A nanobody against the DUF4352 domain of Helcococcus kunzii

A protein surface that mixes oily side chains, charges and backbone polar groups poses a problem of exchange: a binder must cover the oily parts while replacing the water it strips from the polar ones. Here the surface belonged to a DUF4352 domain-containing protein from Helcococcus kunzii, and the binder was a 123-residue nanobody. All structures and binding changes below were computed, and none was checked by measurement.

Target sequence: MSGEYLGNRIDFNLKLKNLTRGEKGKKKTLESNQFNEFDKNEEALIFDVDYKLVKYEPEDDRPYLVSDSDFKYFKSDFSEYRSNNYLSIDNNLHAKVYEGGETTGKVGLVIPKDDNGYLVYKDSLWFKIK

Starting nanobody: QVQLVESGGGLVQAGGSLRLSCAASGASISDLDMTWFRQAPGKEREFVAAVQWSDGSTTYLPSVKGRFTISRDNAKNTVYLQMSSLKPEDTAVYYCGGLADVDSESDDLESYWGQGTQVTVSS

The predicted pose of the binder on its target:
Amino acid sequence: MSGEYLGNRIDFNLKLKNLTRGEKGKKKTLESNQFNEFDKNEEALIFDVDYKLVKYEPEDDRPYLVSDSDFKYFKSDFSEYRSNNYLSIDNNLHAKVYEGGETTGKVGLVIPKDDNGYLVYKDSLWFKIK
Amino acid sequence: QVQLVESGGGLVQAGGSLRLSCAASGASISDLDMTWFRQAPGKEREFVAAVQWSDGSTTYLPSVKGRFTISRDNAKNTVYLQMSSLKPEDTAVYYCGGLADVDSESDDLESYWGQGTQVTVSS
């Protein structure tokens, strides 16, 4: 897969695993932090990420930040959903990697109930959610 | 192994038309939400159009709505993007994507992407 970060081309492998949503997903986030909050029409989407940085040649040799904040939820009408609630979860995806490096972590998003939309990474990779 | 191969890109003058094709192998497009995205130099990749496998419903980026049409031919396992009334701001690499439904019992999510085809619209 290819993209661009701060004017540099980036090639990476991204794998999403163990996707859980709804009340089961909400329970997982509450087990990680009992103070996570949801509005009444909200639920949770939680999943694991495997990431490998294949090619990244920045001018200043800085590492690439792989972060759960790069994931967004888009509704079935292709509009972004933004919750006022932020999740705190154990082992969240957040790591600096150099070319050839790998990392794993969890991502949790607050999403609307009763919508089968899309998970989006870096505004470019889209995955359909049911 | 699933492969998506885009074709039909090229140089076209403003106001012109172009049809992009995305040929799939290794999976049936009738099981995928098929999408087109584009990326212009110095910009993030952006959604252009999609067609859902389940009911054939289509969605478009507002700036291309009415000018672009996504369609599919299940017999040829191919998705198309018909572009008309092209503008210089439509210049980009166009990527075809196939989005599989997540099975609630699956441990993996699957999305498939092509290598892209260049579209250049001159004024």

Numbering runs sequentially along each chain, without an antibody scheme. Each step changed the current lead, the best design up to that point. The first lead was the starting nanobody, which the model could not place reliably on the target.

Step 1. D107S removed a negative charge from CDR3, where Asp107 had no assignable partner. Basically, the change pushed predicted binding nowhere. The serine variant also lacked a reliable placement, and the lead stayed as it was.

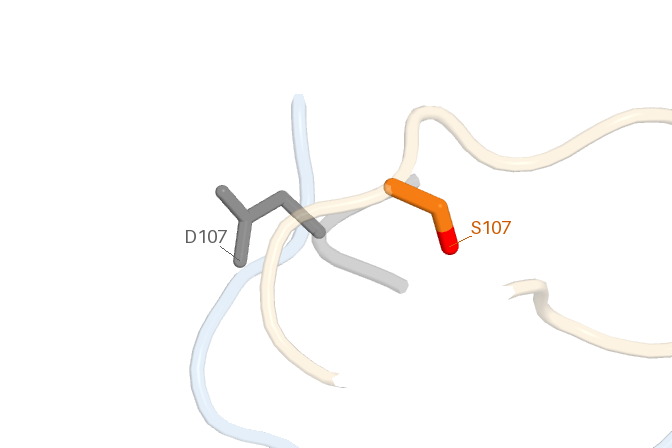
D107S, with the old side chain gray and the new one orange; target residues are blue in these close-ups, but none lies near enough to appear here. Each close-up shows one of several predicted models, with close polar atoms joined by dashes; the text counts only contacts that most of the models share.

Step 2. D108E lengthened the neighbouring CDR3 acid, whose contacts were likewise unknown. The variant was predicted to bind about as well as the current lead. Glu108 only grazed the target's Lys15 and Leu16, probably too lightly to matter, and was not kept.

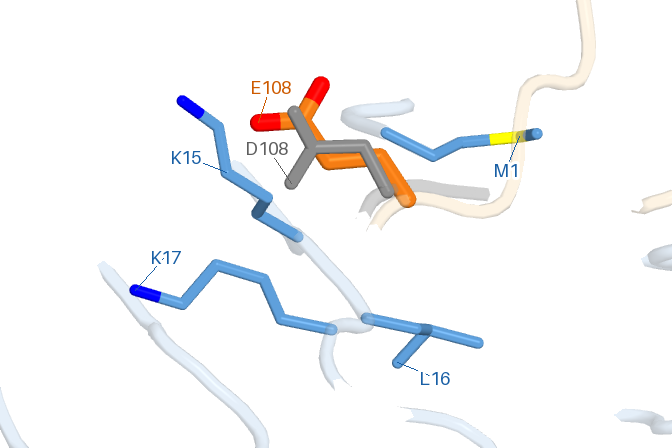
D108E with target Met1, Lys15, Leu16 and Lys17.

Step 3. L109K and S111Y put a positive charge and an aromatic ring into CDR3, at positions with no established contacts. The result was likely a poorer binder than the current lead. No dependable complex emerged to explain why, and both changes were dropped.

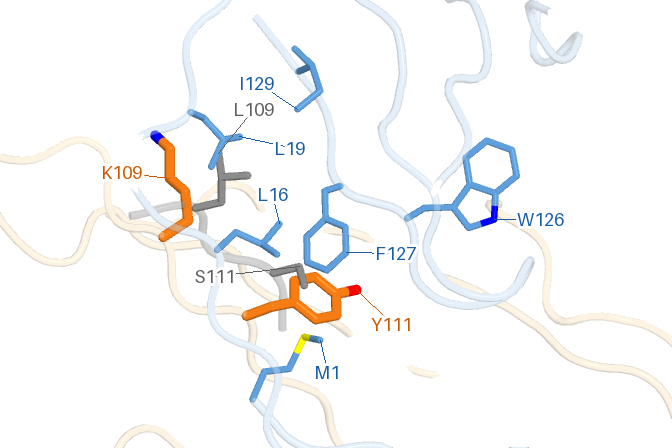
L109K and S111Y with target Met1, Leu16, Leu19, Trp126, Phe127 and Ile129.

Step 4. L109Q replaced the same unplaced leucine with a neutral amide. Here is what that did in the model: it lowered affinity. There were no trustworthy contacts to inspect, but with the lysine result it suggested that position 109 preferred a nonpolar side chain. Leu109 stayed.

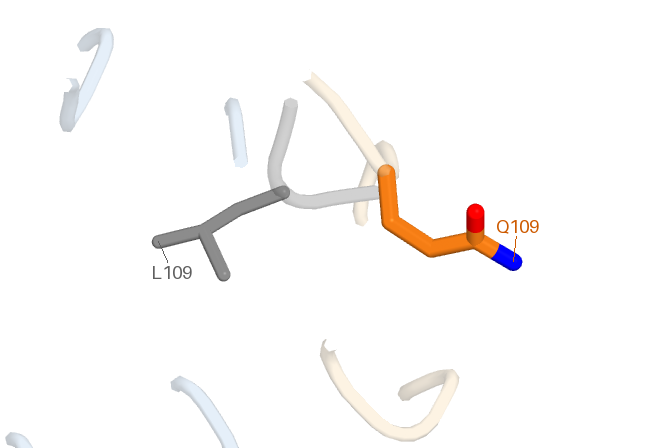
L109Q, with no target residue near enough to be drawn.

Step 5. D108F exchanged Asp108, still without a known partner, for a hydrophobic ring. Compared with the current lead, it was predicted to preserve affinity. The placement remained uncertain and the change was set aside. Indifference to both glutamate and phenylalanine suggested that this position contributed little.

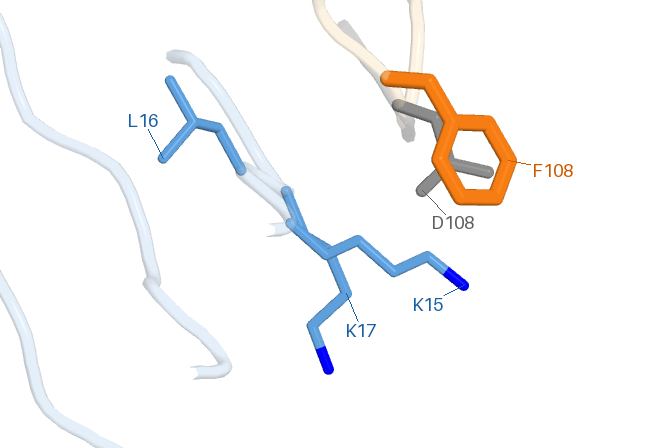
D108F with target Lys15, Leu16 and Lys17.

Step 6. L99H, L109P and S111G altered three CDR3 residues whose contacts were undefined. According to the structural model, they decreased binding, and they were discarded. Proline restricts a backbone and glycine loosens it, so the loop may have changed shape, but no reliable structure showed this.

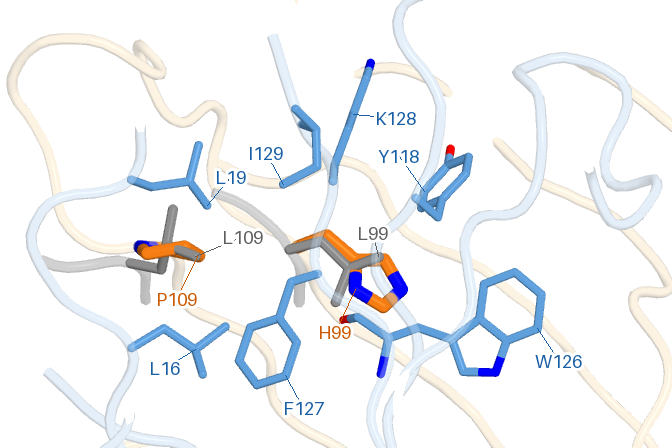
L109P and L99H with target Leu16, Leu19, Tyr118 and Trp126 to Ile129.

Step 7. A50M and T59P in CDR2 came with S111H in CDR3; none of the old residues had an assignable contact. Together they pushed predicted binding downward. The variant found no settled position on the target, leaving the loss unexplained and the lead unchanged.

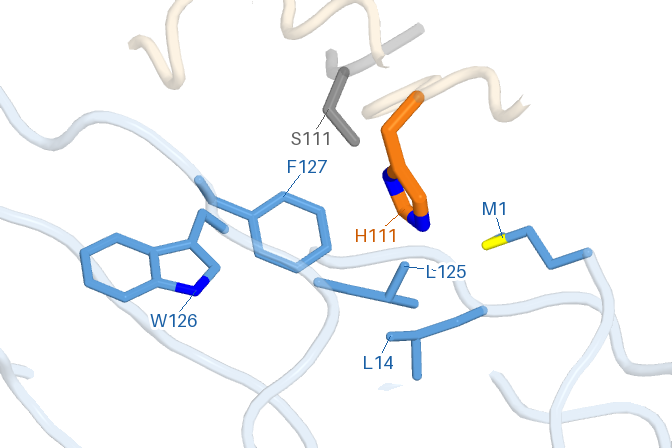
S111H with target Met1, Leu14, Leu125, Trp126 and Phe127.

Step 8. Q52H in CDR2 joined S104Y and D107S in CDR3, again at positions with no known partners. The variant was predicted to be a stronger binder and became the current lead, now with a credible placement. Tyr104 packed against target Leu19 and Lys130 and hydrogen-bonded to the Lys130 backbone. His52 brushed target Ser76, Phe78 and Tyr118, while Ser107 brushed target Leu16. Tyrosine offers both a broad nonpolar face and a hydroxyl, making it a plausible anchor, but it was not tested alone. D107S by itself had made no clear difference.

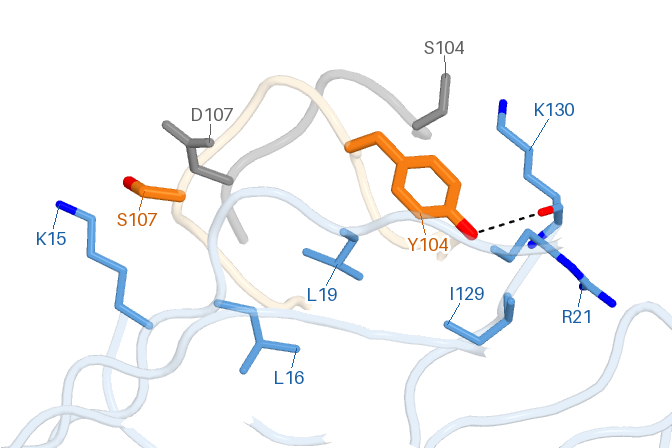
S104Y and D107S with target Lys15, Leu16, Leu19, Arg21, Ile129 and Lys130.

Step 9. D33L, H52L and A100T touched all three CDRs. Asp33 had hydrogen-bonded to target Tyr118 and formed a salt bridge with target Lys128. His52 had made only the light contacts just described, and Ala100 had paired backbone to backbone with that same lysine. The variant was likely a far poorer binder than the current lead and was rejected. Its placement became unreliable. Leucine can supply neither of the polar interactions of Asp33, a possible cause, although the other changes may have contributed.

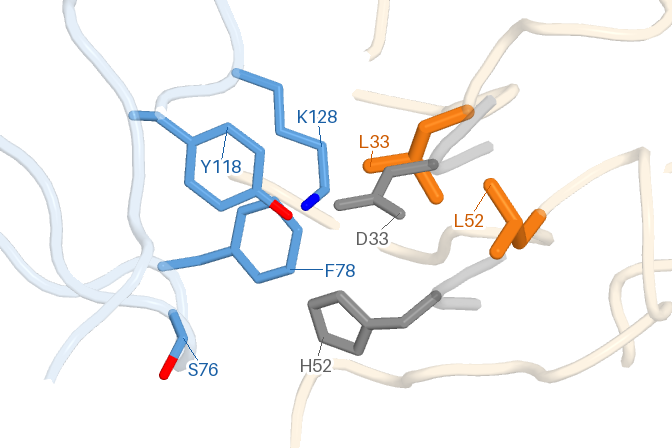
D33L and H52L with target Ser76, Phe78, Tyr118 and Lys128.

Step 10. S111V changed a CDR3 serine that hydrogen-bonded to the backbone of target Trp126. In the model, this lowered affinity, so the serine stayed. The valine variant could not be placed with confidence. Valine has no hydroxyl and is bulkier, so the spot probably needed a small polar group, which would also fit the earlier losses involving tyrosine, glycine and histidine there.

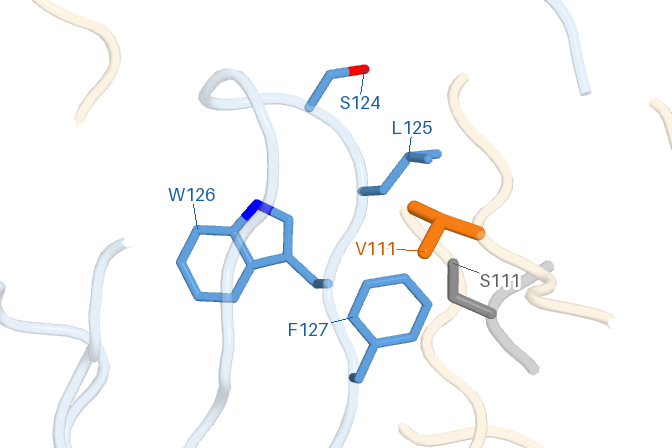
S111V with target Ser124, Leu125, Trp126 and Phe127.

Step 11. L99I and V102I reshaped two hydrophobic CDR3 residues. Leu99 had packed on target Tyr118 and Trp126; Val102 had packed on target Leu19 and Ile129 and made a backbone hydrogen bond with target Lys128. Compared with the current lead, the pair was predicted to enhance affinity greatly, and it was carried forward. Ile99 kept both aromatic partners and added target Phe78. Ile102 kept the backbone bond and lay against target Leu16, Phe127 and Ile129. Binder Ser111 gained packing on target Trp126, although binder Tyr104 lost its hold on target Lys130 and binder Leu109 left target Leu16. Isoleucine favors an extended backbone and probably filled these nonpolar spaces better, but the two contributions could not be separated.

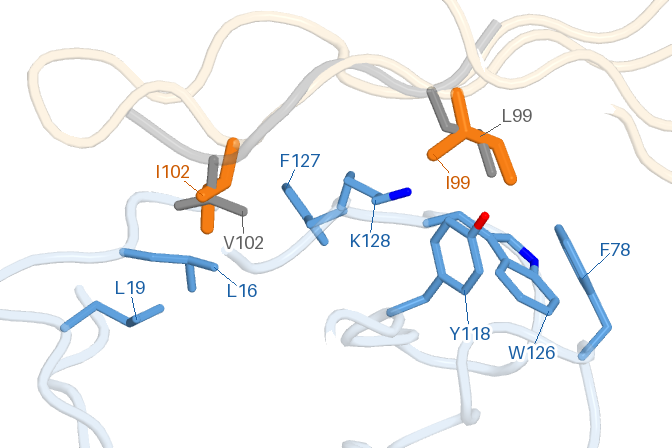
V102I and L99I with target Leu16, Leu19, Phe78, Tyr118, Trp126, Phe127 and Lys128.

Step 12. D33G removed the CDR1 side chain that packed on target Tyr118 and Lys128, hydrogen-bonding to the first and forming a salt bridge with the second. According to the structural model, binding decreased sharply, and the change was abandoned. No reliable placement survived. This single change showed that Asp33 mattered, and with the leucine variant it pointed to the carboxylate as the likely reason.

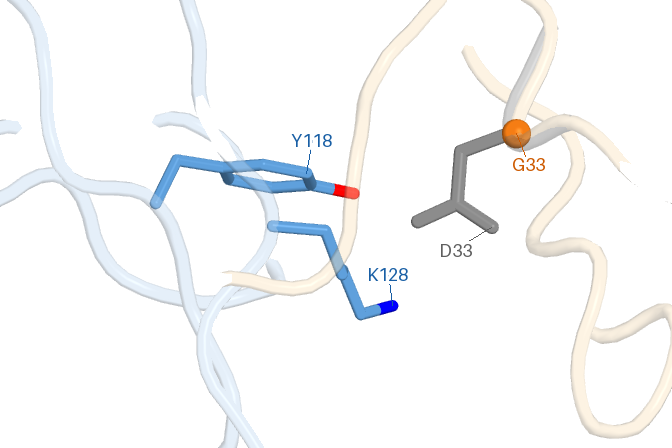
D33G with target Tyr118 and Lys128.

Step 13. I99V, D101P and S111P all fell in CDR3. Ile99 had packed on target Phe78, Tyr118 and Trp126, Asp101 had formed a salt bridge with target Lys130, and Ser111 had hydrogen-bonded to and packed on target Trp126. The trio pushed predicted binding far downward and was not kept. The model again lost track of the complex. Valine offers less packing surface, and proline lacks a backbone NH and fits poorly in strand pairing, so any of the three could have hurt.

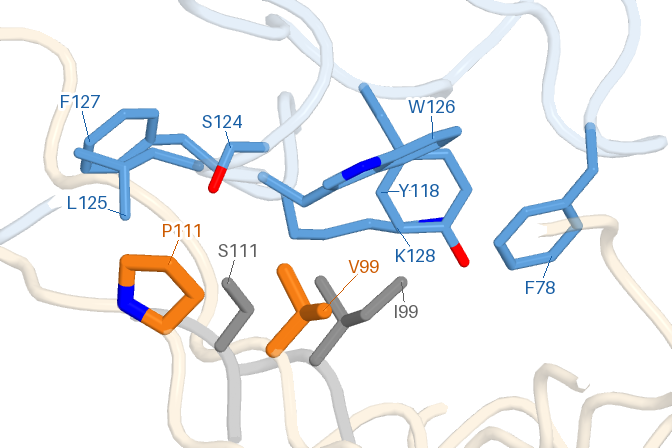
I99V and S111P with target Phe78, Tyr118 and Ser124 to Lys128.

Step 14. D101L replaced the CDR3 aspartate that packed on target Lys130 and formed a salt bridge with it. This variant was predicted to bind more strongly and became the current lead. Leu101 packed on both Lys128 and Lys130 of the target. Nearby, binder Tyr104 gained backbone hydrogen bonds with target Asn18 and Leu19, plus packing on target Arg21. A lysine has a hydrocarbon stem beneath its charge, and covering those stems, along with the better-seated loop, may have outweighed the salt bridge.

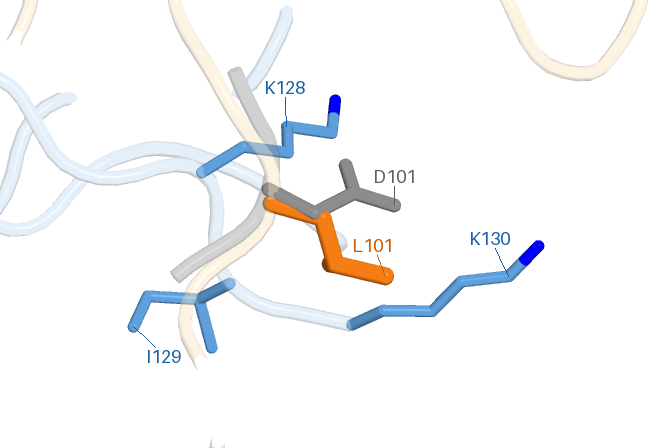
D101L with target Lys128, Ile129 and Lys130.

Step 15. S54D and S57R added charges at CDR2 positions with no steady target contact, while S106N enlarged a CDR3 serine that grazed target Lys15, Leu16 and Lys17. The outcome was likely a poorer binder, so the lead stood. None of the new side chains found a lasting partner. Binder Ser107 gained contacts with target Leu16, but binder Tyr104 lost its backbone bonds to target Asn18 and Leu19, and binder Thr59 left target Phe78. The cost seemed to be indirect.

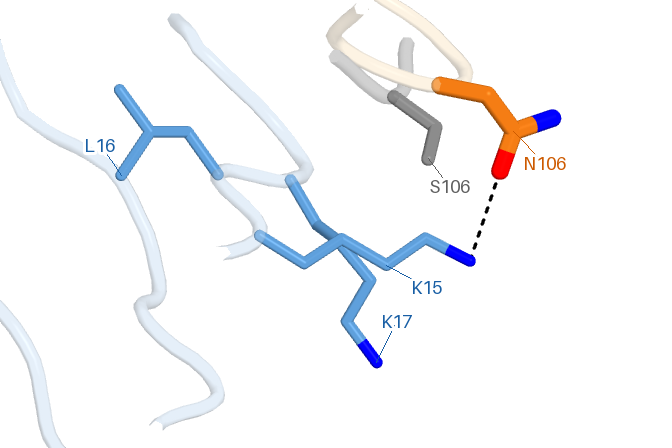
S106N with target Lys15, Leu16 and Lys17.

Step 16. Y104F and D108Y both lay in CDR3. Tyr104 had packed on target Leu19 and Arg21 and hydrogen-bonded to the target backbone at Asn18, Leu19 and Lys130; Asp108 had barely reached target Met1, Leu14 and Lys15. The computed effect was lower affinity, and neither change was kept. Phe104 retained only the Leu19 packing, and Tyr108 merely grazed target Met1. Binder Glu105 and Ser107 lost backbone bonds to target Asn18 and Leu16, respectively. The tyrosine hydroxyl at 104 may have steadied this whole stretch, though its removal was not tested alone.

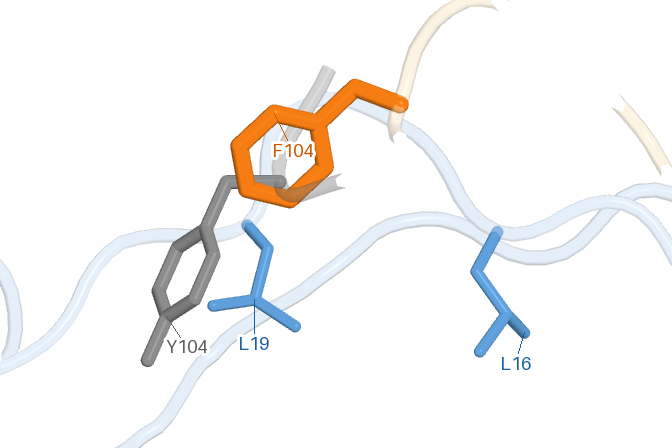
Y104F with target Leu16 and Leu19.

Step 17. T59E in CDR2 came with S106R and S111L in CDR3. Thr59 had packed on target Asp77 and Phe78, Ser106 had skimmed target Lys15 to Lys17, and Ser111 had hydrogen-bonded to the backbone of target Ser124 and Trp126. Compared with the current lead, the set was predicted to reduce affinity greatly and was rejected. Glu59 touched only target Asp77, a like charge. Arg106 had no steady partner, and Leu111 packed on target Trp126 without the hydrogen bonds. Contacts of binder Phe37, His52 and Tyr104 also went. Charge repulsion and the missing hydroxyl were both plausible causes.

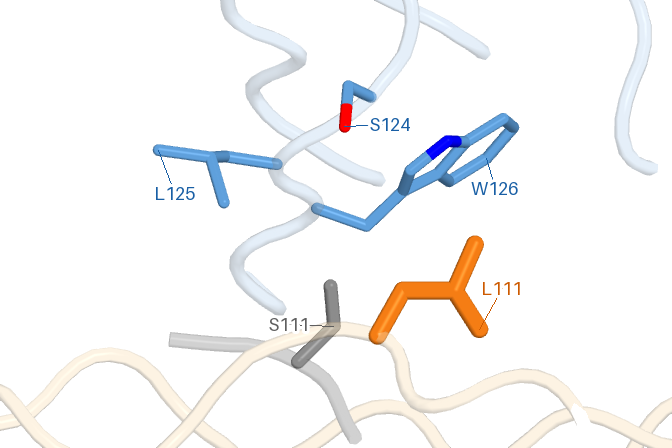
S111L with target Ser124, Leu125 and Trp126.

Step 18. L101F, S106T and D108E enlarged three CDR3 side chains. Leu101 had packed on target Lys128 and Lys130, while Ser106 and Asp108 had made only glancing contacts around target Lys15. According to the structural model, binding decreased steeply, and the lead was retained. Phe101 packed on target Ile129 and Lys130, leaving Lys128, and Thr106 and Glu108 had no steady partners. Binder Asp33 lost packing on target Tyr118 and Lys128, and binder His52 lost its bond to the target's Ser76 backbone. The rigid ring may have displaced the binder, but the blame could not be assigned to it alone.

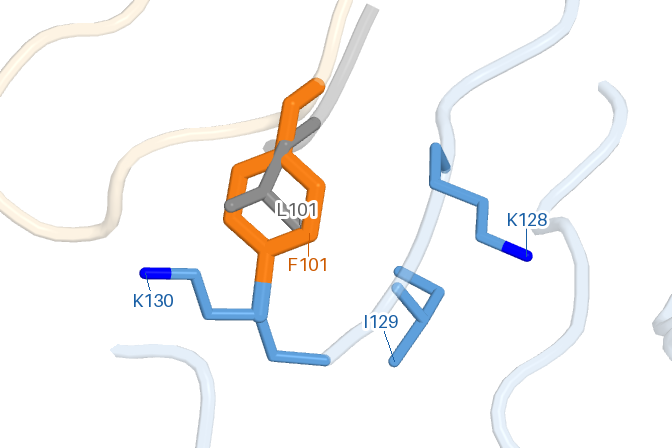
L101F with target Lys128, Ile129 and Lys130.

The best design overall came from step 14 and carried Q52H, L99I, D101L, V102I, S104Y and D107S. It had a confidently modelled interface and was predicted to bind far better than the start.

Final nanobody: QVQLVESGGGLVQAGGSLRLSCAASGASISDLDMTWFRQAPGKEREFVAAVHWSDGSTTYLPSVKGRFTISRDNAKNTVYLQMSSLKPEDTAVYYCGGIALIDYESSDLESYWGQGTQVTVSS

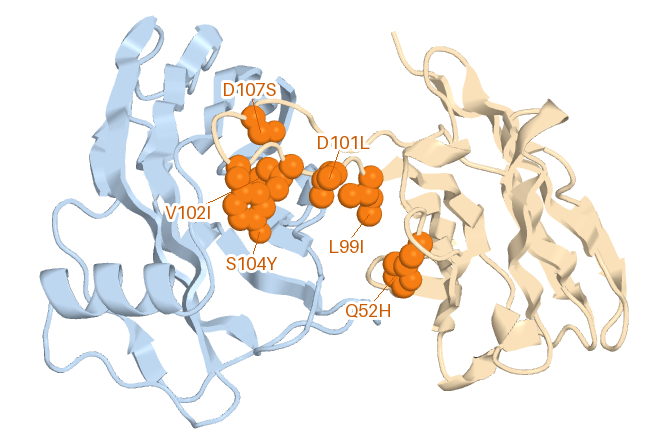
The final complex, with the target pale blue, the binder pale orange and the side chains that differ from the start as orange spheres.

The predictions favored a binder that paired CDR3 with the target's backbone: Ala100 and Ile102 with target Lys128, Tyr104 and Glu105 around target Asn18 and Leu19, and Ser107 with target Leu16. They also favored nonpolar cover for the target's Phe78, Tyr118 and Trp126. Binder Ile99 reached all three, with framework Phe37, Phe47 and Trp113 sharing the work. Binder Ile102 covered target Leu19, Phe127 and Ile129, and leucine at binder position 101 suited the target lysines better than aspartate did.

Among polar residues, the clearest predicted needs were the acid at binder position 33, facing target Tyr118 and Lys128, and the small hydroxyl side chain at 111, facing the target's Ser124 and Trp126 backbone. Tyr104 and His52 were favored too, on evidence from combined changes. The predictions argued against removing these polar anchors or making binder position 109 polar and, less firmly, against prolines in CDR3, an aromatic ring at 101, larger residues at 106 and an acid facing target Asp77.